# Reshaping an antibody interface on zinc finger protein 346

The surface this antibody Fv covers on zinc finger protein 346, from Hymenochirus, is mostly loop, with a helical residue at either edge. It mixes lysines, small polar side chains and a few hydrophobic ones. Every structure and binding outcome here is a prediction from a modeled complex, not a measurement.

Target: MADAFGSCGTAELPVGKEAVNRLIKENKHIFSDSQCKVCSAVLISESQKLAHYQSRKHANKYRRYMEIHQGEDFGLPKKLKTVS

Starting design: VH: DVQLQESGPSLVKPSQTLSLTCSVTGDSIEIETWSWIRKFPGNRLEYMGFVNDNGQTDYNPSLKSRISITRDTSKNQYYLDLNSVTTEDTATYYCANMLGTYWGQGTLVTVSA VL: DIVLTQSPATLSVTPGNSVSLSCRASQSVSSNVHWYQQKSHESPRLLIKYASERLSGIPSRFSGSGSGTDFTLSINSVETEDFGMYFCQQLQQLPLTFGGGTKLEIK

Folding the sequences together gives this model.
Amino acid sequence: MADAFGSCGTAELPVGKEAVNRLIKENKHIFSDSQCKVCSAVLISESQKLAHYQSRKHANKYRRYMEIHQGEDFGLPKKLKTVS
Amino acid sequence: DVQLQESGPSLVKPSQTLSLTCSVTGDSIEIETWSWIRKFPGNRLEYMGFVNDNGQTDYNPSLKSRISITRDTSKNQYYLDLNSVTTEDTATYYCANMLGTYWGQGTLVTVSA
Amino acid sequence: DIVLTQSPATLSVTPGNSVSLSCRASQSVSSNVHWYQQKSHESPRLLIKYASERLSGIPSRFSGSGSGTDFTLSINSVETEDFGMYFCQQLQQLPLTFGGGTKLEIK
């Protein structure tokens, strides 16, 4: 199941409040309205939140985070592709 | 669901350090920015500061070097230390997330000789 | 610090009537205002985030409006459970600050 951002490396950036909120909702272990754990960003205002999550800098760090954490799975980088 | 509970002394003497614990329980993997807020007699609310999941902090300048907020990730707890208290620090102390969707029940701390 | 001035300090109302509570900021906070209700012996409860976004579970009689420096919380047809304190909070910049509150009481 692909996420809404086309996680295959050429992903279109999230655009708009609904896309950002979906990204956060789908990744609540690393993203919130007040913090991006991946970028170590502290977010105060809504505009700060939206600007951060819509940025190419964030997208690049998120992609790198996902690559690293896939490689850190114990020698078996895939879950079985069952009904996701 | 997430629940927050403050604990610590209800009476502290002037010049001592006020130390409180916020215990976070629930079955959520969601990261949060955890803050302390206090309510003075007369219904004035004051943001004191926060600590987030990465350990980054912010402190209200009004509290300057008197405040420290720390966390223990293994216990799902975060802590408030407020040094050199006076009677003006008498208040109800709350822990809450920064968005304000989760609040503890609050604990009244009286600073009195 | 951004100062939030709430008015009136006390608002007496008969259940069934509608009210508006004011929060004014000393400088622009865009739409970064939250509204809280606090009843006696309870913790604050978030009603409205980002000036106008009502939280899930909050009755539709509550609504928020405004941007910049002038914000309003409206309660249409006040019910007896609505009596208590109401606070605004700005989240434009640190330190976060609260307004002085409006006490909503039965007339």
């Amino acid at each position: 199941m692909a996420d809404a951002f086309g996680s295959c490396g050429t992903a279109e950036l999230p655009v708009g409040k609904e896309a950002v909120n979906r990204l956060i909702k789908e990744n609540k272990h690393i993203f919130s309205d007040s913090q991006c754990k991946v970028c170590s960003a502290v977010l105060i205002s809504e505009s700060q939140k939206l600007a951060h999550y819509q940025s190419r800098k964030h997208a690049n760090k998120y992609r790198r985070y996902m690559e690293i954490h896939q490689g850190e799975d114990f020698g078996l980088p895939k879950k079985l592709k069952t009904v996701s | 669901d997430v629940q927050l509970q403050e604990s610590g002394p209800s009476l502290v003497k002037p010049s001592q350090t006020l130390s409180l614990t916020c215990s976070v329980t629930g079955d959520s993997i969601e990261i949060e920015t955890w803050s302390w807020i206090r309510k003075f007699p007369g219904n004035r609310l004051e943001y004191m500061g926060f600590v987030n999941d990465n350990g980054q902090t912010d402190y209200n300048p009004s509290l300057k070097s008197r405040i420290s907020i720390t966390r223990d990730t293994s216990k799902n707890q975060y802590y408030l230390d407020l040094n050199s208290v006076t009677t003006e620090d008498t208040a109800t102390y709350y822990c809450a997330n920064m968005l304000g969707t989760y609040w503890g029940q609050g604990t009244l701390v009286t600073v009195s000789a | 610090d951004i100062v939030l001035t709430q008015s009136p300090a006390t608002l007496s109302v008969t259940p069934g009537n509608s009210v508006s509570l004011s929060c004014r900021a000393s400088q622009s906070v865009s739409s970064n205002v939250h509204w809280y209700q606090q009843k006696s012996h309870e913790s604050p409860r978030l009603l409205i985030k980002y000036a106008s976004e009502r939280l899930s579970g909050i009755p539709s009689r509550f609504s928020g409006s405004g941007s910049g420096t002038d914000f309003t919380l409206s309660i249409n047809s006040v019910e007896t459970e609505d009596f208590g304190m109401y606070f605004c909070q700005q989240l434009q910049q640190l330190p976060l600050t609260f307004g002085g509150g409006t006490k909503l009481e039965i007339k």

Numbering runs sequentially along each chain. Binder residues are marked VH or VL, and unmarked residues belong to the target. VH covers the stretch from K28 to I44, while VL meets I44, S45 and the helical E46 and K17. Each mutant is made from the best design so far and compared with it.

## 1. VH E30→W / VH I31→W / VL N32→L

In CDR-H1, VH E30 forms a salt bridge with K28. VH I31 hydrogen-bonds to K28, backbone to backbone, and nestles against H29 through S32, Q35 and K37. In CDR-L1, VL N32 rests on S45 and bonds to the E46 backbone.

My read is probably a large loss in affinity. No reliable pose emerges. Two bulky indoles may crowd the loop, and leucine has no side-chain hydrogen bond to offer.

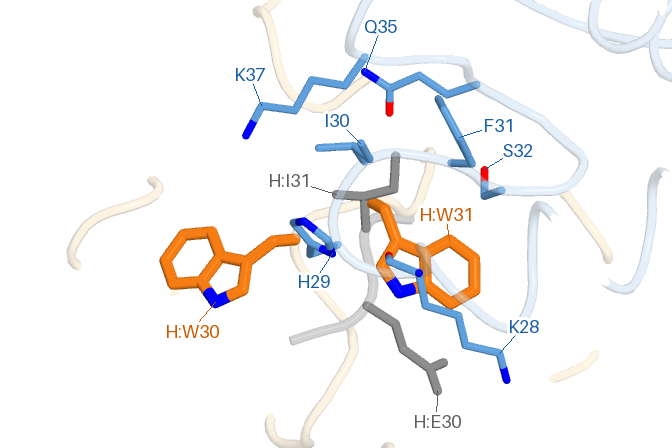
VH I31→W / VH E30→W overlaid on the earlier pose near K28 through S32, with old side chains gray, new ones orange and target residues blue. Here and below, any dashes link polar atoms that lie close in one sampled model; the text follows the consensus of the predictions, so the two can differ.

## 2. VH I29→P / VL L91→I

VH I29 grazes K28 and H29, while VL L91 in CDR-L3 shares a backbone hydrogen bond with S45.

This mutant is predicted to be a worse binder than the best design so far. The pose shifts, and the S45 bond goes, along with the salt bridge and backbone bond to K28. Rigid proline and β-branched isoleucine may each distort their loops.

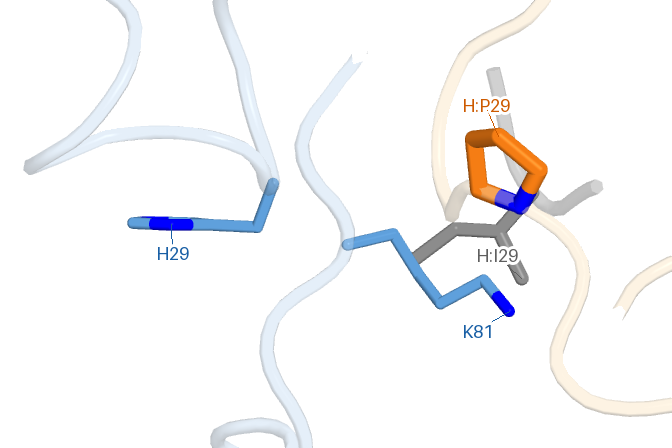
VH I29→P with target H29 and K81.

## 3. VH I29→L / VH D53→Y / VL N32→E

VH D53 in CDR-H2 pairs with K37 and makes a backbone hydrogen bond to Q35. VH I29 is peripheral, and VL N32 holds the E46 backbone.

The modeled interaction suffers badly, leaving no dependable pose. Tyrosine gives up the charge facing K37, and glutamate may repel E46.

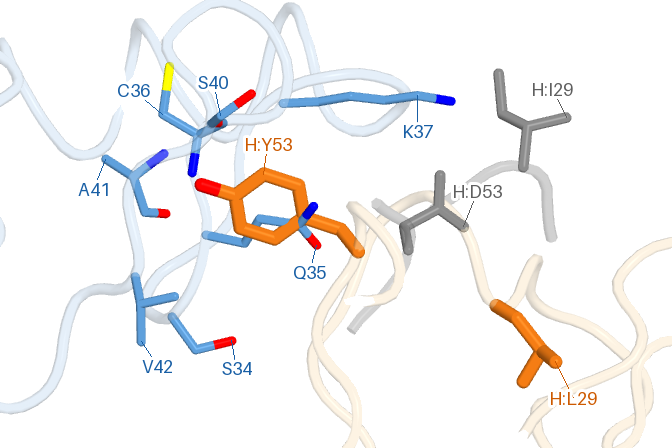
VH D53→Y / VH I29→L overlaid on the earlier pose near Q35, K37 and S40.

## 4. VH F50→L / VH D53→G / VL L94→I

VH F50 and VL L94 lie against the hydrophobic V42 and I44, respectively, and VH D53 supplies the K37 salt bridge.

Predicted affinity declines steeply, and the complex has no clear arrangement. Glycine removes the ion pair, while the other swaps may loosen the hydrophobic fit.

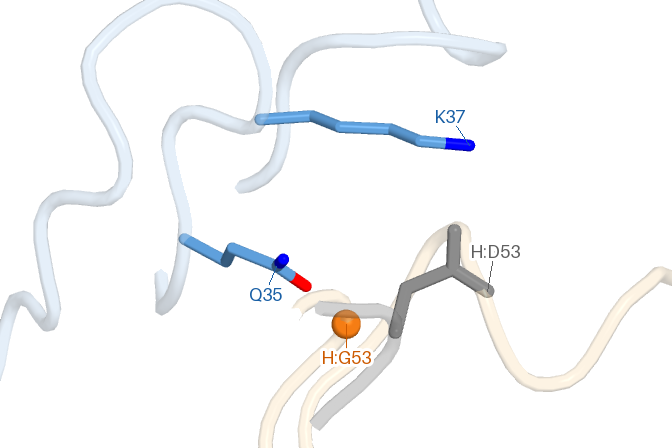
VH D53→G overlaid on the earlier pose beside Q35 and K37.

## 5. VH D53→H / VH M98→Q / VL Q93→V

VH D53 faces K37, VH M98 in CDR-H3 leans on S34 and I44, and VL Q93 only brushes I44.

The mutant is expected to perform far worse than the best design so far. No trustworthy pose is found. Histidine cannot supply aspartate's negative charge, and glutamine may be too polar beside I44.

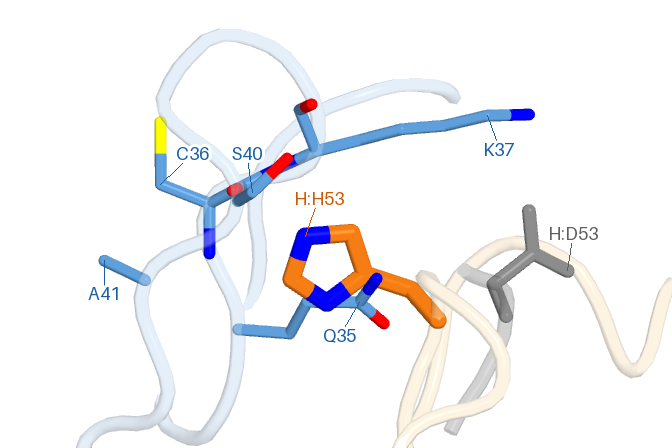
VH D53→H overlaid on the earlier pose near Q35, K37 and S40.

## 6. VH I31→M / VH D53→L

Both original residues touch Q35 and K37, VH I31 through packing and VH D53 through polar bonds.

Predicted engagement wanes sharply, with no settled pose. Flexible methionine may fill the site less snugly, and leucine offers K37 no countercharge.

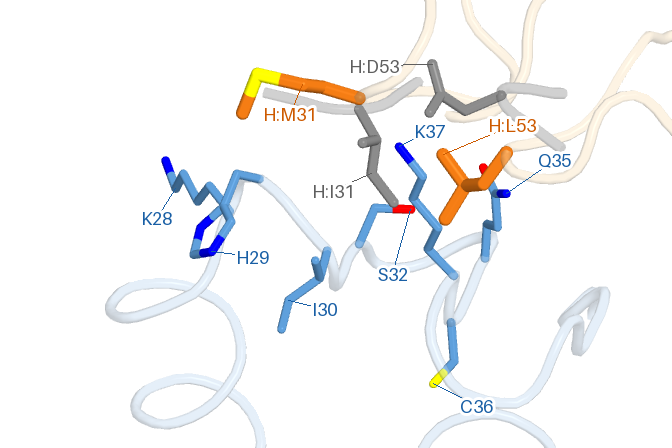
VH I31→M / VH D53→L overlaid on the earlier pose near H29, Q35 and K37.

## 7. VH T33→I / VL L94→M

VH T33 hydrogen-bonds to S34, and VL L94 sits against I44.

I read this as a probable large drop in affinity. The pose is uncertain. Isoleucine replaces a small polar side chain with a bulkier, greasy one beside a serine, although methionine may share the blame.

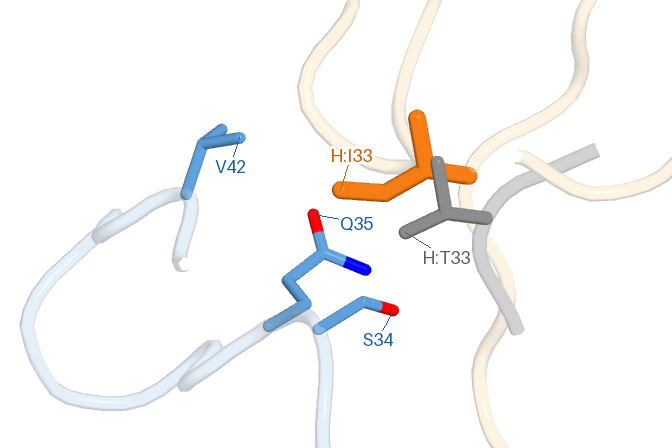
VH T33→I with S34, Q35 and V42.

## 8. VL N32→R / VL Y50→R

VL N32 bonds to the backbone of E46, and VL Y50 in CDR-L2 lies against the same glutamate.

The model makes this a much worse binder than the best design so far, with no convincing pose. Arginine looks a natural partner for E46, but two may be too bulky, or too positive near K17.

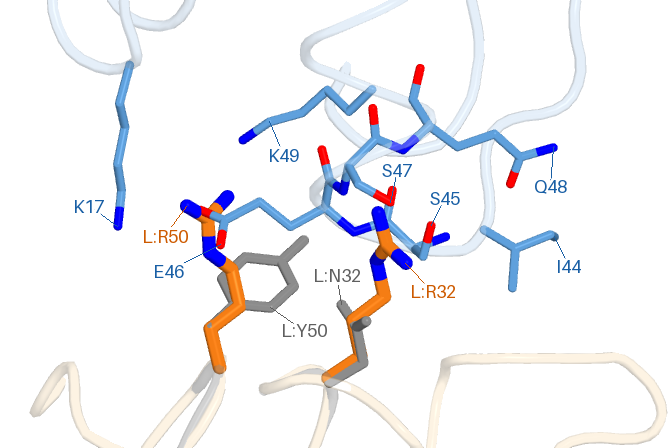
VL Y50→R / VL N32→R overlaid on the earlier pose near K17, S45 and E46.

## 9. VH T33→N / VL Q92→Y

VH T33 bonds to S34, while VL Q92 skims I44 and S45.

The predicted interaction suffers. Asparagine bonds to S34, now including its backbone, and tyrosine stays marginal. However, VH I31 and VH D53 lose their backbone bonds to K28 and Q35, which may outweigh the new contacts.

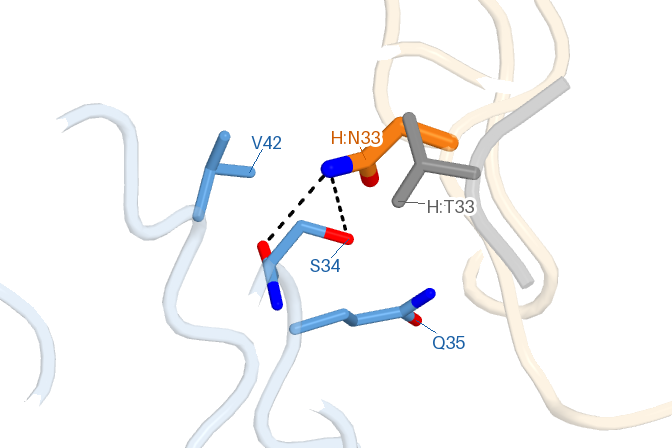
VH T33→N with S34, Q35 and V42.

## 10. VH N54→V / VL E53→H

VH N54 touches K37 and bonds to S40. VL E53 forms a salt bridge with K17 but sits near the like-charged E46.

Computed affinity declines heavily, and no firm pose remains. Valine may suit this polar patch poorly, and losing the K17 pairing may cost more than easing repulsion saves.

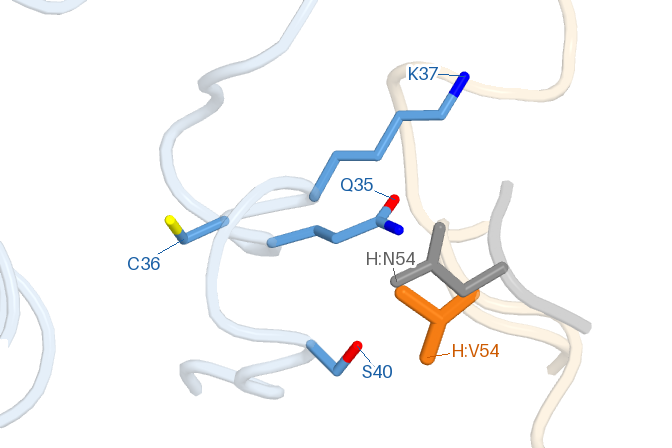
VH N54→V overlaid on the earlier pose near Q35, K37 and S40.

## 11. VH N54→D / VL N32→D

VH N54 meets K37 and S40, and VL N32 meets S45 and E46. Both amides become acids of similar size.

In the model, this mutant performs far worse than the best design so far. Its pose is unresolved. The surroundings differ, though: VH D54 would face a lysine and VL D32 a glutamate, making the VL swap the likelier culprit.

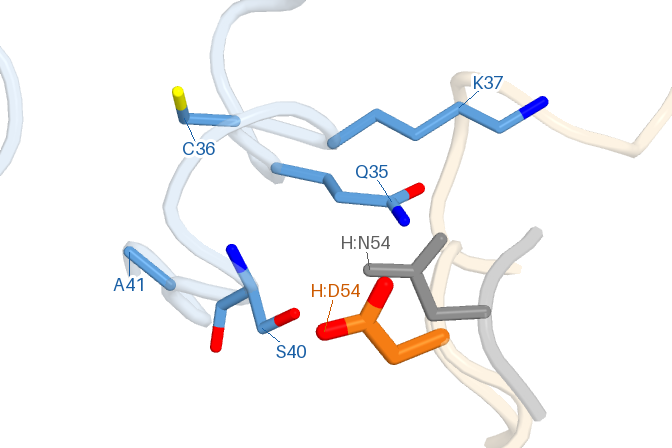
VH N54→D overlaid on the earlier pose near Q35, K37 and S40.

## 12. VH M98→L / VH L99→Q

In CDR-H3, VH M98 contacts S34 and I44, while VH L99 hardly reaches D33.

Predicted engagement intensifies, and both swaps are carried forward in the new best design so far. VH L98 keeps the S34 contact but lets go of I44, and VH Q99 settles against D33. A polar amide plausibly suits that aspartate better than leucine does, though neither swap is tested alone.

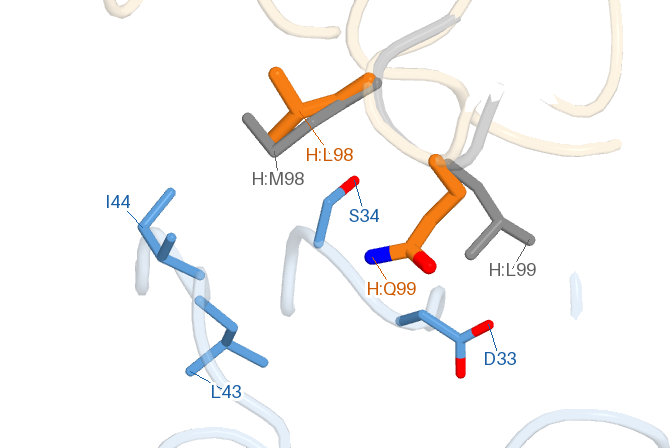
VH M98→L / VH L99→Q near D33, S34 and I44, with the old binder overlaid on the new pose.

## 13. VH I29→W / VH E32→G / VH D53→S

VH I29 lightly touches K28 and H29, and VH E32 grazes Q35. VH D53 bonds to Q35 and pairs with K37.

My read here is probably a large loss in affinity. Serine bonds to Q35 but drops K37, and tryptophan finds no steady partner. The pose shifts, breaking the salt bridge and backbone bond to K28. Releasing both lysines is a likely cause.

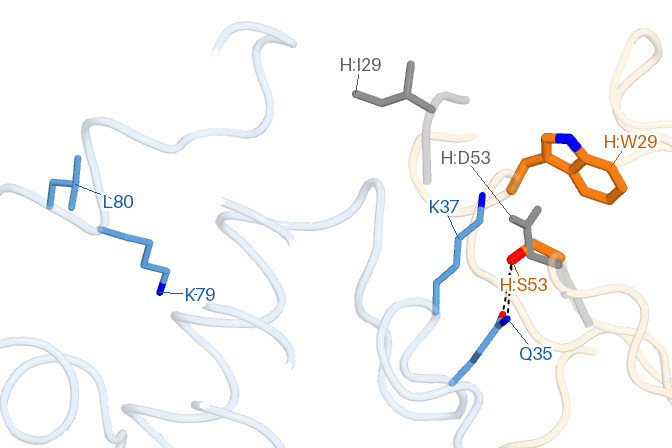
VH D53→S / VH I29→W with Q35, K37, K79 and L80.

## 14. VH G26→S / VH E30→D / VH N54→D

VH G26 has no steady target contact, and VH E30 pairs with K28. VH N54 now bonds to Q35 and S40 and touches K37.

This mutant is predicted to be a better binder and becomes the best design so far, carrying all three swaps forward. VH S26 stays off the target, VH D30 preserves the K28 salt bridge, and VH I29 gains contact with H29. VH D54 trades its S40 bond for a salt bridge with K37.

That added charge pairing is a plausible contributor, though it is not isolated. The result also strengthens the suspicion that VL N32→D undermines mutant 11.

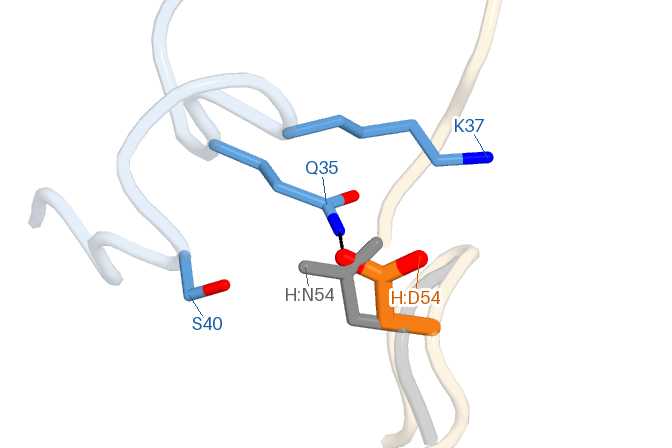
VH N54→D with Q35, K37 and S40.

## 15. VH I31→T / VL Q92→S / VL Q93→V

VH I31 fits against H29 through S32, Q35 and K37. The two VL glutamines barely reach the target, around I44.

The computed interaction suffers severely. Threonine keeps the K28 backbone bond and hydrogen-bonds to Q35, but loses K37, and neither VL swap adds contact. VH D30 loses its salt bridge and VH D53 its bond to Q35. Isoleucine's larger nonpolar side chain may help hold these neighbors in place.

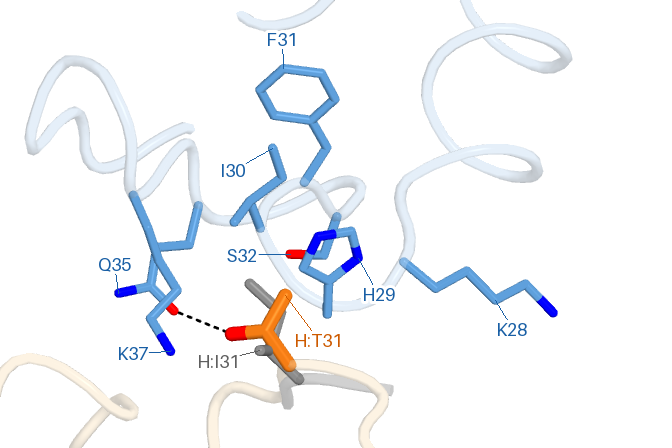
VH I31→T with K28 through S32, Q35 and K37.

## 16. VH D30→Y / VH T33→Q

VH D30 pairs with K28, while VH T33 by now only brushes S34 and Q35.

Predicted affinity declines. The binder adopts a different pose, with tyrosine against K61 and glutamine against A41 and V42, bonding to the V42 backbone. These contacts apparently fail to make up for the original fit.

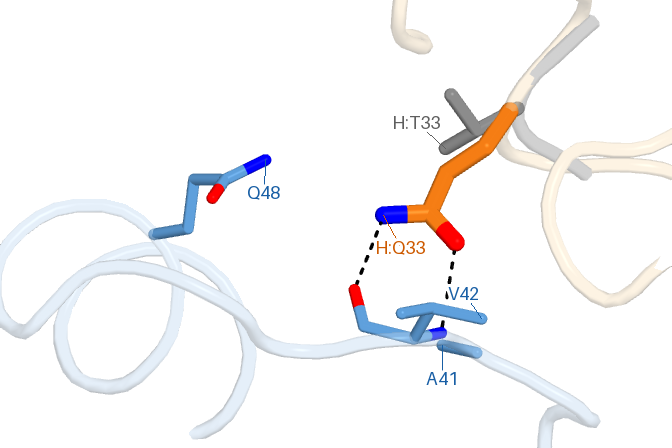
VH D30→Y / VH T33→Q is shown at VH position 33 near A41, V42 and Q48, with the old binder overlaid on the new pose.

## What this target wants

The best design overall is mutant 14, which differs from the start by VH G26→S / E30→D / N54→D / M98→L / L99→Q. It is predicted to bind far better than the start, with moderate confidence in the modeled interface.

Final design: VH: DVQLQESGPSLVKPSQTLSLTCSVTSDSIDIETWSWIRKFPGNRLEYMGFVNDDGQTDYNPSLKSRISITRDTSKNQYYLDLNSVTTEDTATYYCANLQGTYWGQGTLVTVSA VL: DIVLTQSPATLSVTPGNSVSLSCRASQSVSSNVHWYQQKSHESPRLLIKYASERLSGIPSRFSGSGSGTDFTLSINSVETEDFGMYFCQQLQQLPLTFGGGTKLEIK

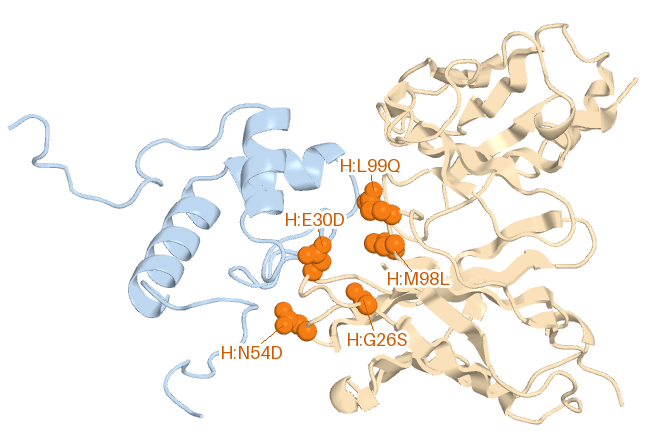
The whole final complex, with the target pale blue, the binder pale orange and side chains that differ from the start as orange spheres.

The predictions favor acids facing the target's lysines: VH D30 at K28, VH D53 and VH D54 at K37, and VL E53 at K17. They favor isoleucine at VH 31, where it combines broad packing with a backbone bond to K28, and the VH L98 and VH Q99 pair, whose glutamine meets D33.

The hydrophobic V42 and I44 stay covered by VH F50 and VL L94. Around S45 and E46, the favored arrangement keeps the neutral amide of VL N32, the ring of VL Y50 and the backbone bond of VL L91.

The modeled results argue against bulky CDR-H1 swaps, against removing the acid at VH 53 and against placing a charge at VL 32. Because every mutant combines swaps, these are patterns rather than verdicts on single residues. Across them, a new hydrogen bond does not appear to pay when it comes with a weaker hold on K28 or K37.